Side-chain chemistry of a minibinder against riboflavin synthase

This site on bacterial riboflavin synthase poses a mixed chemical problem: a helix bearing both nonpolar and charged side chains lies beside a loop with exposed backbone groups. A binder must complement both while paying for the water it displaces. All structures and binding effects here are computed with a model, not measured.

Target sequence: MFTGLVEAVGEVRRVESTPVGCRLEIDSGDWDYVPKQGASVCVSGCCLTAVAAESGLMGFDVVHRTLEMTTLGGFRPGSRVNLERAATLDTLLGGHLVQGHVDGTGTVAVVQEGDDWRVQVEAPVEIRPHLVDRGSIAIDGVSLTIARVLRNQEGAVEGFEVALIPETLAQTTLVDRKAGDPVNLEADAMAKMIAAHVERILADRPG

Starting 68-residue binder: LSKRGREFPYFIEKIAERHADRLRGRLSKAQKFEMENRFNQVALDYMNDPGMTREEAKRRIEEVIKAF

Modelled complex:
């Protein structure tokens, strides 16, 4: 469990193919945390288990399905990643609840740089019911508030816009995002609960 | 959750259940998604606005349902 408050930006040093997916080696830079073997680490929104770690370098095994369903499949040496350690009870006062389970990938549609830094993201259909104005979303493991939902001419949700404050730009990979870039998205667990309840109530009842 | 001061509004589910017989089988996939999205907005507004009463949240849910 995580909060979406990114602690460090790491760099992929090596991607080694394995029979079940790949081994990622990530340089954690000046991050003052070294995970124990078996600890959970959020890597750009994806909860991974550390299989090796020493000061400044972490190893993770990533299965094929995760590589296919997330931006991790595109990681190469030099790729920058957001890092967060697993939350304890006293870390839950920040961001929002982030499980580290990517719901899908979105595509950056627009980046407005400058004093009012805005990013618009096209969302995959699976996430769209969970997007609401002023709601929470995790992008590449970063907890953000949706500034507004983006709708097509028919009024259907297609994506969202977030505003990035200077601290977020300074402490995460989001400053590097450009139009066309894929991003990992995790919808707010609260929004998922409401959608699940409505689906249950409206489900067709045979018999 | 950490940035909200109110409980999850479970009463929204009860209101939706009162209308379930009328709505079942009548909504397209797109209409179900839109209803879910609008319910989510009411729930978020209720959880984040201490001035929004439970009765106002219930009223908004009824309005959402009536639109369909």

Each variant is made from, and compared with, the working design, meaning the best so far.

1. Problem: Classify the effect of R4Y on binding as increased, decreased or unchanged. Solution: Essentially unchanged, by prediction. In the binder's first helix, Arg4 forms a salt bridge with target Asp188. Tyrosine instead hydrogen-bonds to that residue and rests against target Met190, apparently an even trade. Arg4 stays.

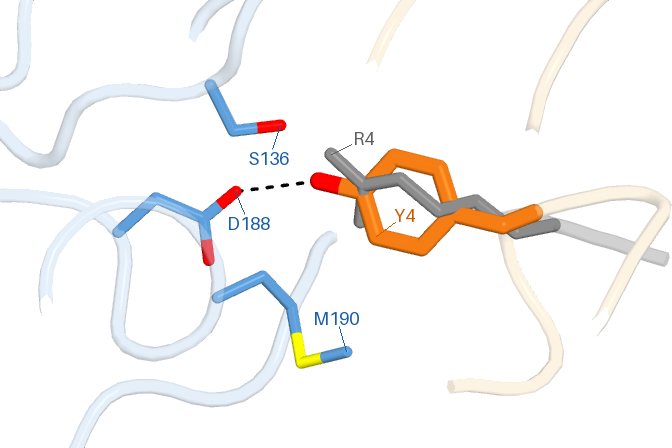
R4Y near target Asp188 and Met190, with the old side chain gray, the new one orange and target residues blue. Only one of the repeated predictions is pictured each time, with dashes for its possible hydrogen bonds; the text follows the consensus of the predictions, so the two can differ.

2. Problem: What's the verdict on N40W? Solution: Favourable: predicted binding improves greatly. Asn40, in the binder's second helix, hydrogen-bonds to the backbone of target Pro129 and Ala191 and touches Ala191 and Ile194. Tryptophan bonds to the backbone of target His130 and spreads across His130, Val132, Asp188, Met190, Ala191 and Ile194, although binder Leu44 loses target Val132. The large indole probably buries more surface while still offering a hydrogen-bond donor. N40W is carried forward.

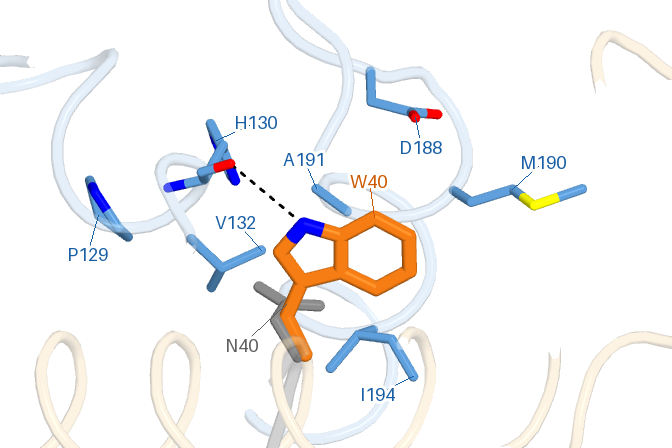
N40W among target Pro129, His130, Val132, Met190, Ala191 and Ile194.

3. Problem: What is your best estimate: does N37G strengthen, weaken or preserve binding? Solution: Weakens, by this estimate. Asn37, in the binder's second helix, lies against target Pro129 and hydrogen-bonds to the backbone of Pro129 and Leu131. Glycine only grazes that loop, and binder Gln41 loses its bond to the target's Asp133 backbone. The missing amide is the likely cause. Asn37 stays.

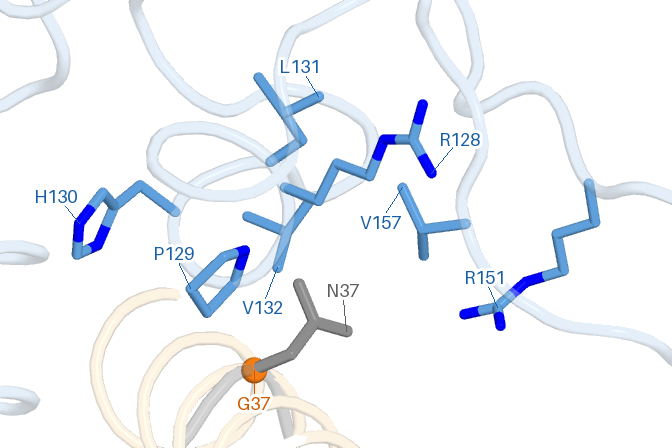
N37G beside target Pro129, Leu131 and Val132.

4. Problem: True or false: with R24M/N37F, the binder no longer binds as well as the working design. Solution: True, it is predicted to bind far less well. Beforehand, the binder's loop residue Arg24 hydrogen-bonds to the backbone of target Ile201, and Asn37 holds the target loop. The variant cannot be placed reliably, so its contacts are unknown and neither mutation can be blamed alone. Both are dropped.

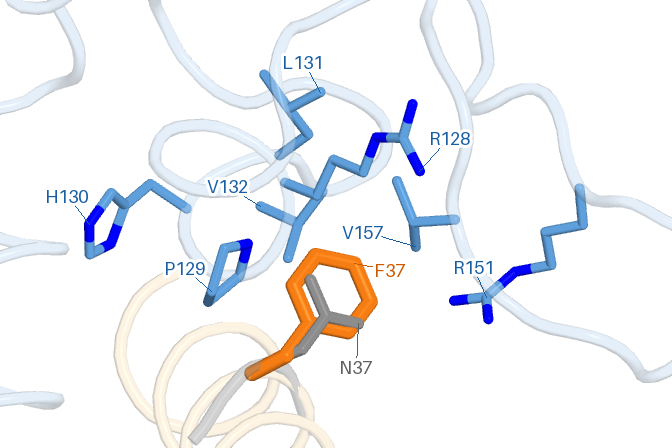
N37F near target Pro129 and Leu131, with the variant laid onto the earlier design's pose.

5. Problem: Is N37A a gain-of-affinity substitution? Solution: No, it reduces predicted affinity. Alanine still touches target Pro129 but cannot make asparagine's hydrogen bonds, and binder Trp40 loses its hold on target His130. Since alanine suits helices, glycine's flexibility alone is unlikely to explain this position's sensitivity. Asn37 stays.

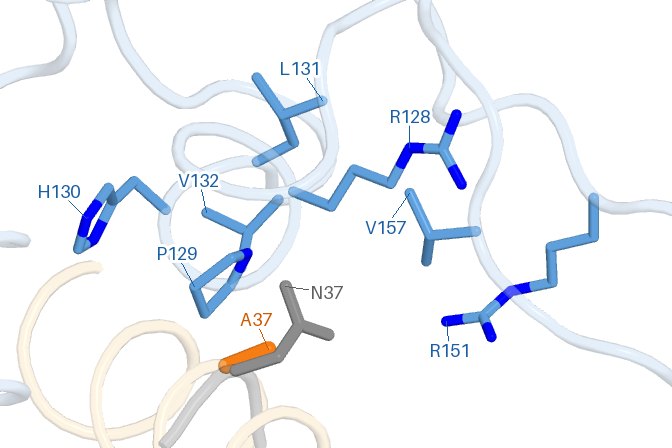
N37A beside target Pro129, His130 and Leu131.

6. Problem: Classify binding after S2L/W40E as increased, decreased or unchanged. Solution: Sharply decreased, in the model. Binder position 2 makes no lasting contact as either serine or leucine. Glu40 still reaches target Val132, Ala191 and Ile194, but gives up His130 and Met190 and brings negative charge near Asp188. Lost packing and repulsion are plausible causes, though the mutations are not tested separately. Neither is kept.

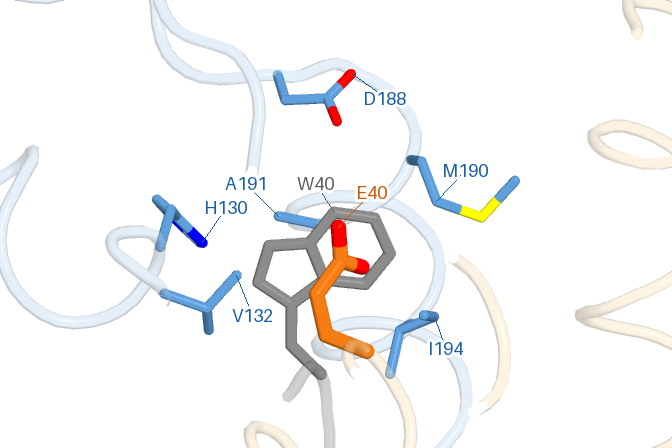
W40E among target His130, Val132, Asp188 and Ile194.

7. Problem: What's the verdict on N37I? Solution: Unfavourable, with much weaker predicted binding. Isoleucine touches target Pro129 and Val157 but forfeits the bonds to the loop backbone. Binder Trp40 and Gln41 also lose theirs, to target His130 and Asp133. New nonpolar contact seems a poor substitute for this polar network. Asn37 stays.

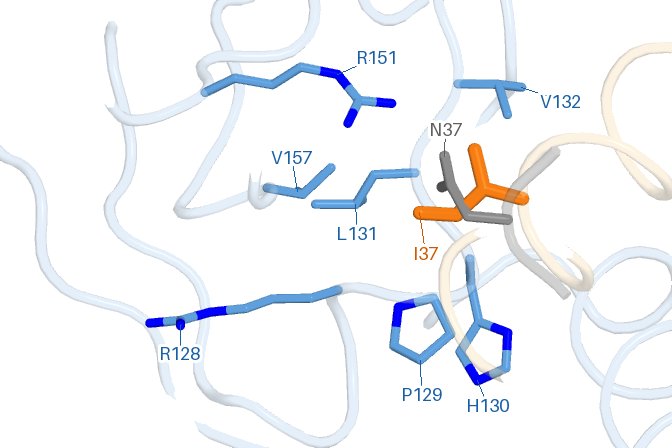
N37I near target Pro129, Leu131 and Val157.

8. Problem: Would you estimate that F33I/W40N strengthens, weakens or preserves binding? Solution: Weakens it greatly, by this estimate. In the binder's second helix, Ile33 meets target Pro129 as phenylalanine does. Asn40 bonds to that proline's backbone but lacks tryptophan's contacts with target His130, Asp188 and Met190. Because it reverses variant 2, W40N is the likelier cause, although F33I may contribute. Both are dropped.

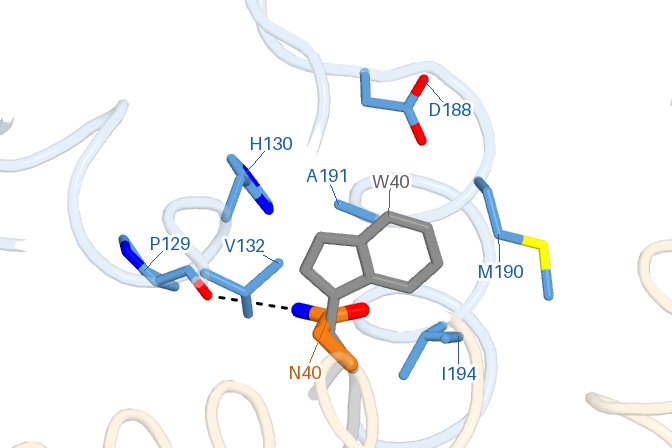
W40N among target Pro129, His130, Asp188 and Met190.

9. Problem: True or false: with L1F, the binder binds less well than the working design. Solution: False; it is expected to bind about as well. At the binder's amino terminus, Leu1 only brushes target Leu93, and phenylalanine finds no stable partner. Extra nonpolar area probably offers little unless it is buried. Leu1 stays.

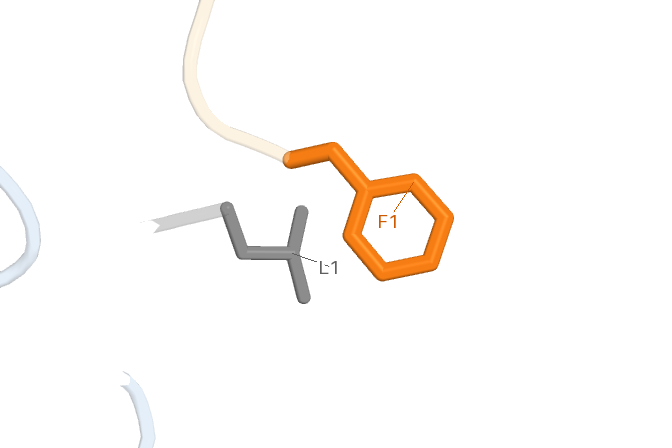
L1F, with the old binder laid onto the new pose and no target residue close enough to draw.

10. Problem: Is E36I a gain-of-affinity substitution? Solution: Yes, predicted affinity improves. Glu36, in the binder's second helix, lies against target Ala195 and Val198, close to the like charge of Glu199. Isoleucine keeps the nonpolar contacts and adds target Pro129, while binder Arg24 gains target Leu202. Relief of repulsion and a better hydrophobic match may both help. E36I is carried forward.

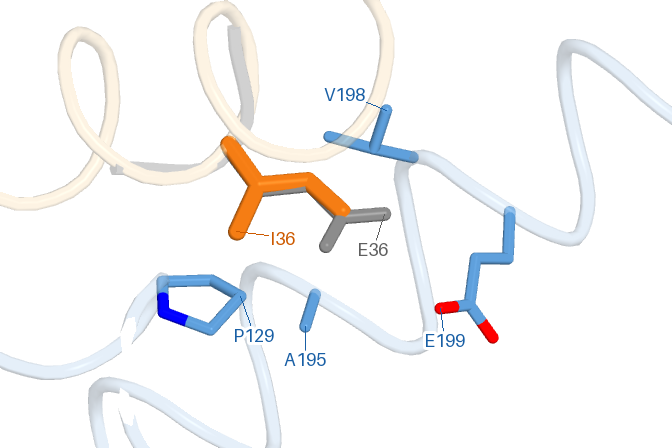
E36I among target Pro129, Ala195, Val198 and Glu199.

11. Problem: Classify binding after D21E/F33D as increased, decreased or unchanged. Solution: About unchanged, as computed. Asp21, in the binder's first helix, only skims target Arg205, and glutamate has no regular partner. Binder Asp33 retains contact with target Pro129 but sits near Glu199. The contacts do not explain why this like-charge pairing is tolerated. Neither mutation is kept.

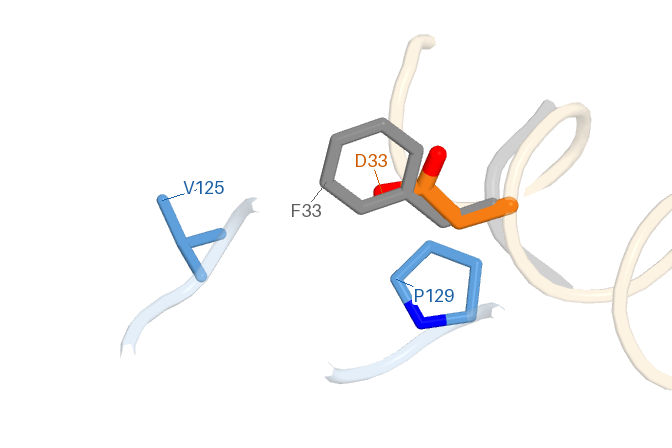
F33D beside target Val125 and Pro129.

12. Problem: What's the verdict on I36W? Solution: Unfavourable, with weaker modelled binding. Tryptophan keeps isoleucine's contacts with target Pro129, Ala195 and Val198 and extends to Glu199. Binder Lys32 gains a salt bridge to that glutamate, while Arg24 shifts from target Leu202 to Ala203. The contacts give no clear reason for the decline; the ring may be too bulky here. Ile36 stays.

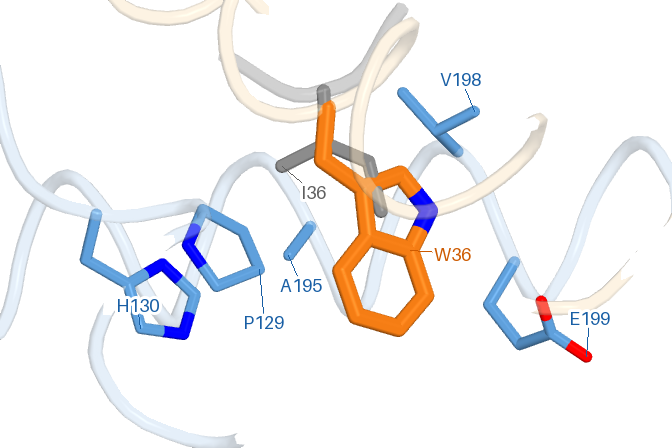
I36W among target Pro129, Ala195, Val198 and Glu199.

13. Problem: By your best estimate, does F39D strengthen, weaken or preserve binding? Solution: Weakens it severely, by this estimate. Phe39, in the binder's second helix, covers target Val198. No dependable arrangement emerges with aspartate, so new contacts cannot be assigned. A charge may be costly against this nonpolar surface, or may disturb the binder's fold. Phe39 stays.

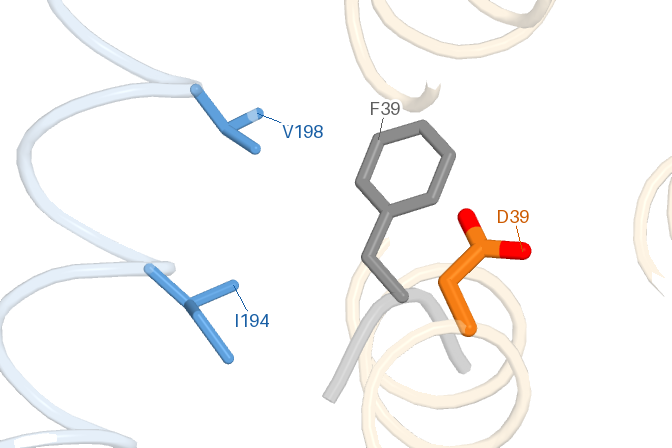
F39D beside target Ile194 and Val198.

14. Problem: True or false: with I12M, the binder no longer binds as well as the working design. Solution: False; it is predicted to bind better. Ile12, in the binder's first helix, touches target Ile194, whereas methionine also reaches His197 and Val198. Its longer, flexible chain probably follows the target helix more closely. Binder Lys32 also gains a salt bridge with target Glu199 and contact with Leu202. I12M is carried forward.

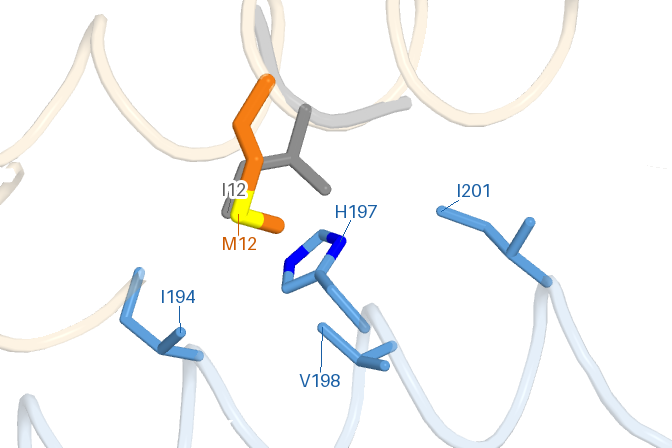
I12M near target Ile194, His197 and Val198.

15. Problem: Is P9L/L44V a gain-of-affinity pair? Solution: Yes, predicted affinity improves. In the binder's first helix, Pro9 touches target Met190 and His197; leucine meets Met190 and Ile194 and may steady the helix. In the second, Leu44 touches target Arg134, while valine adds Val132 and Gly135. Binder Gln41 also bonds to the backbone of target Asp133. Either mutation could be responsible, and both are kept.

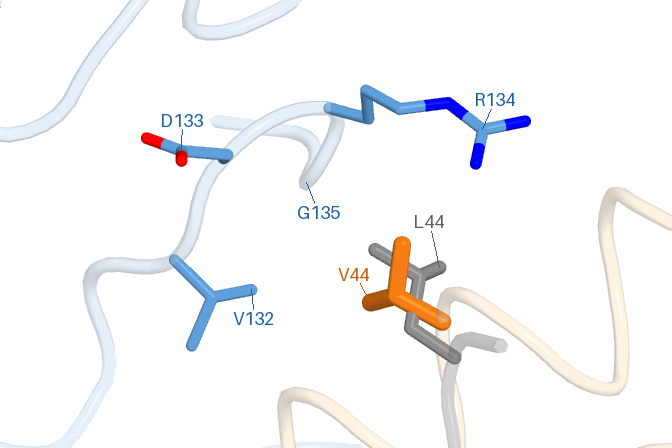
L44V beside target Val132, Asp133, Arg134 and Gly135.

The best design overall carries P9L/I12M/E36I/N40W/L44V. It is predicted to bind far better than the start, and its interface is modelled with confidence.

Final sequence: LSKRGREFLYFMEKIAERHADRLRGRLSKAQKFEMINRFWQVAVDYMNDPGMTREEAKRRIEEVIKAF

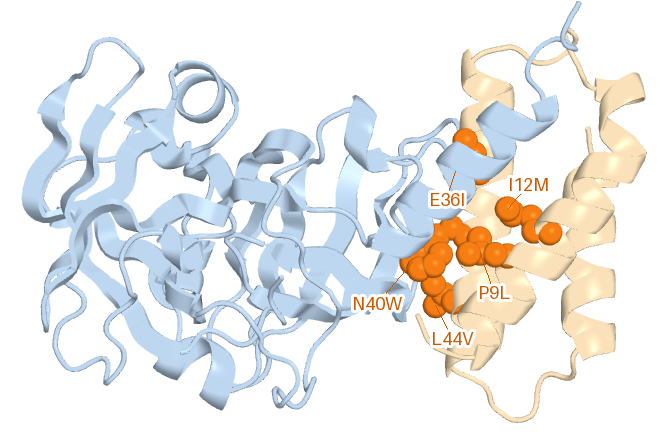
The final complex, with the target pale blue, the binder pale orange and side chains that differ from the start as orange spheres.

The predictions favour a binder that hydrogen-bonds to the target loop and lays nonpolar side chains along the target helix. On the binder, that means a large aromatic donor at Trp40, a small amide at Asn37, a medium aliphatic group at Ile36, a hydrophobic ring at Phe39 and a flexible nonpolar chain at Met12. Leu9 and Val44 are supported only as a pair. The changes tried at binder positions 1 and 4, and at 21 and 33 together, matter little. The predictions argue against acids at positions 36, 39 and probably 40, against tryptophan at 36, and against exchanging the amide at 37 for glycine or a nonpolar side chain.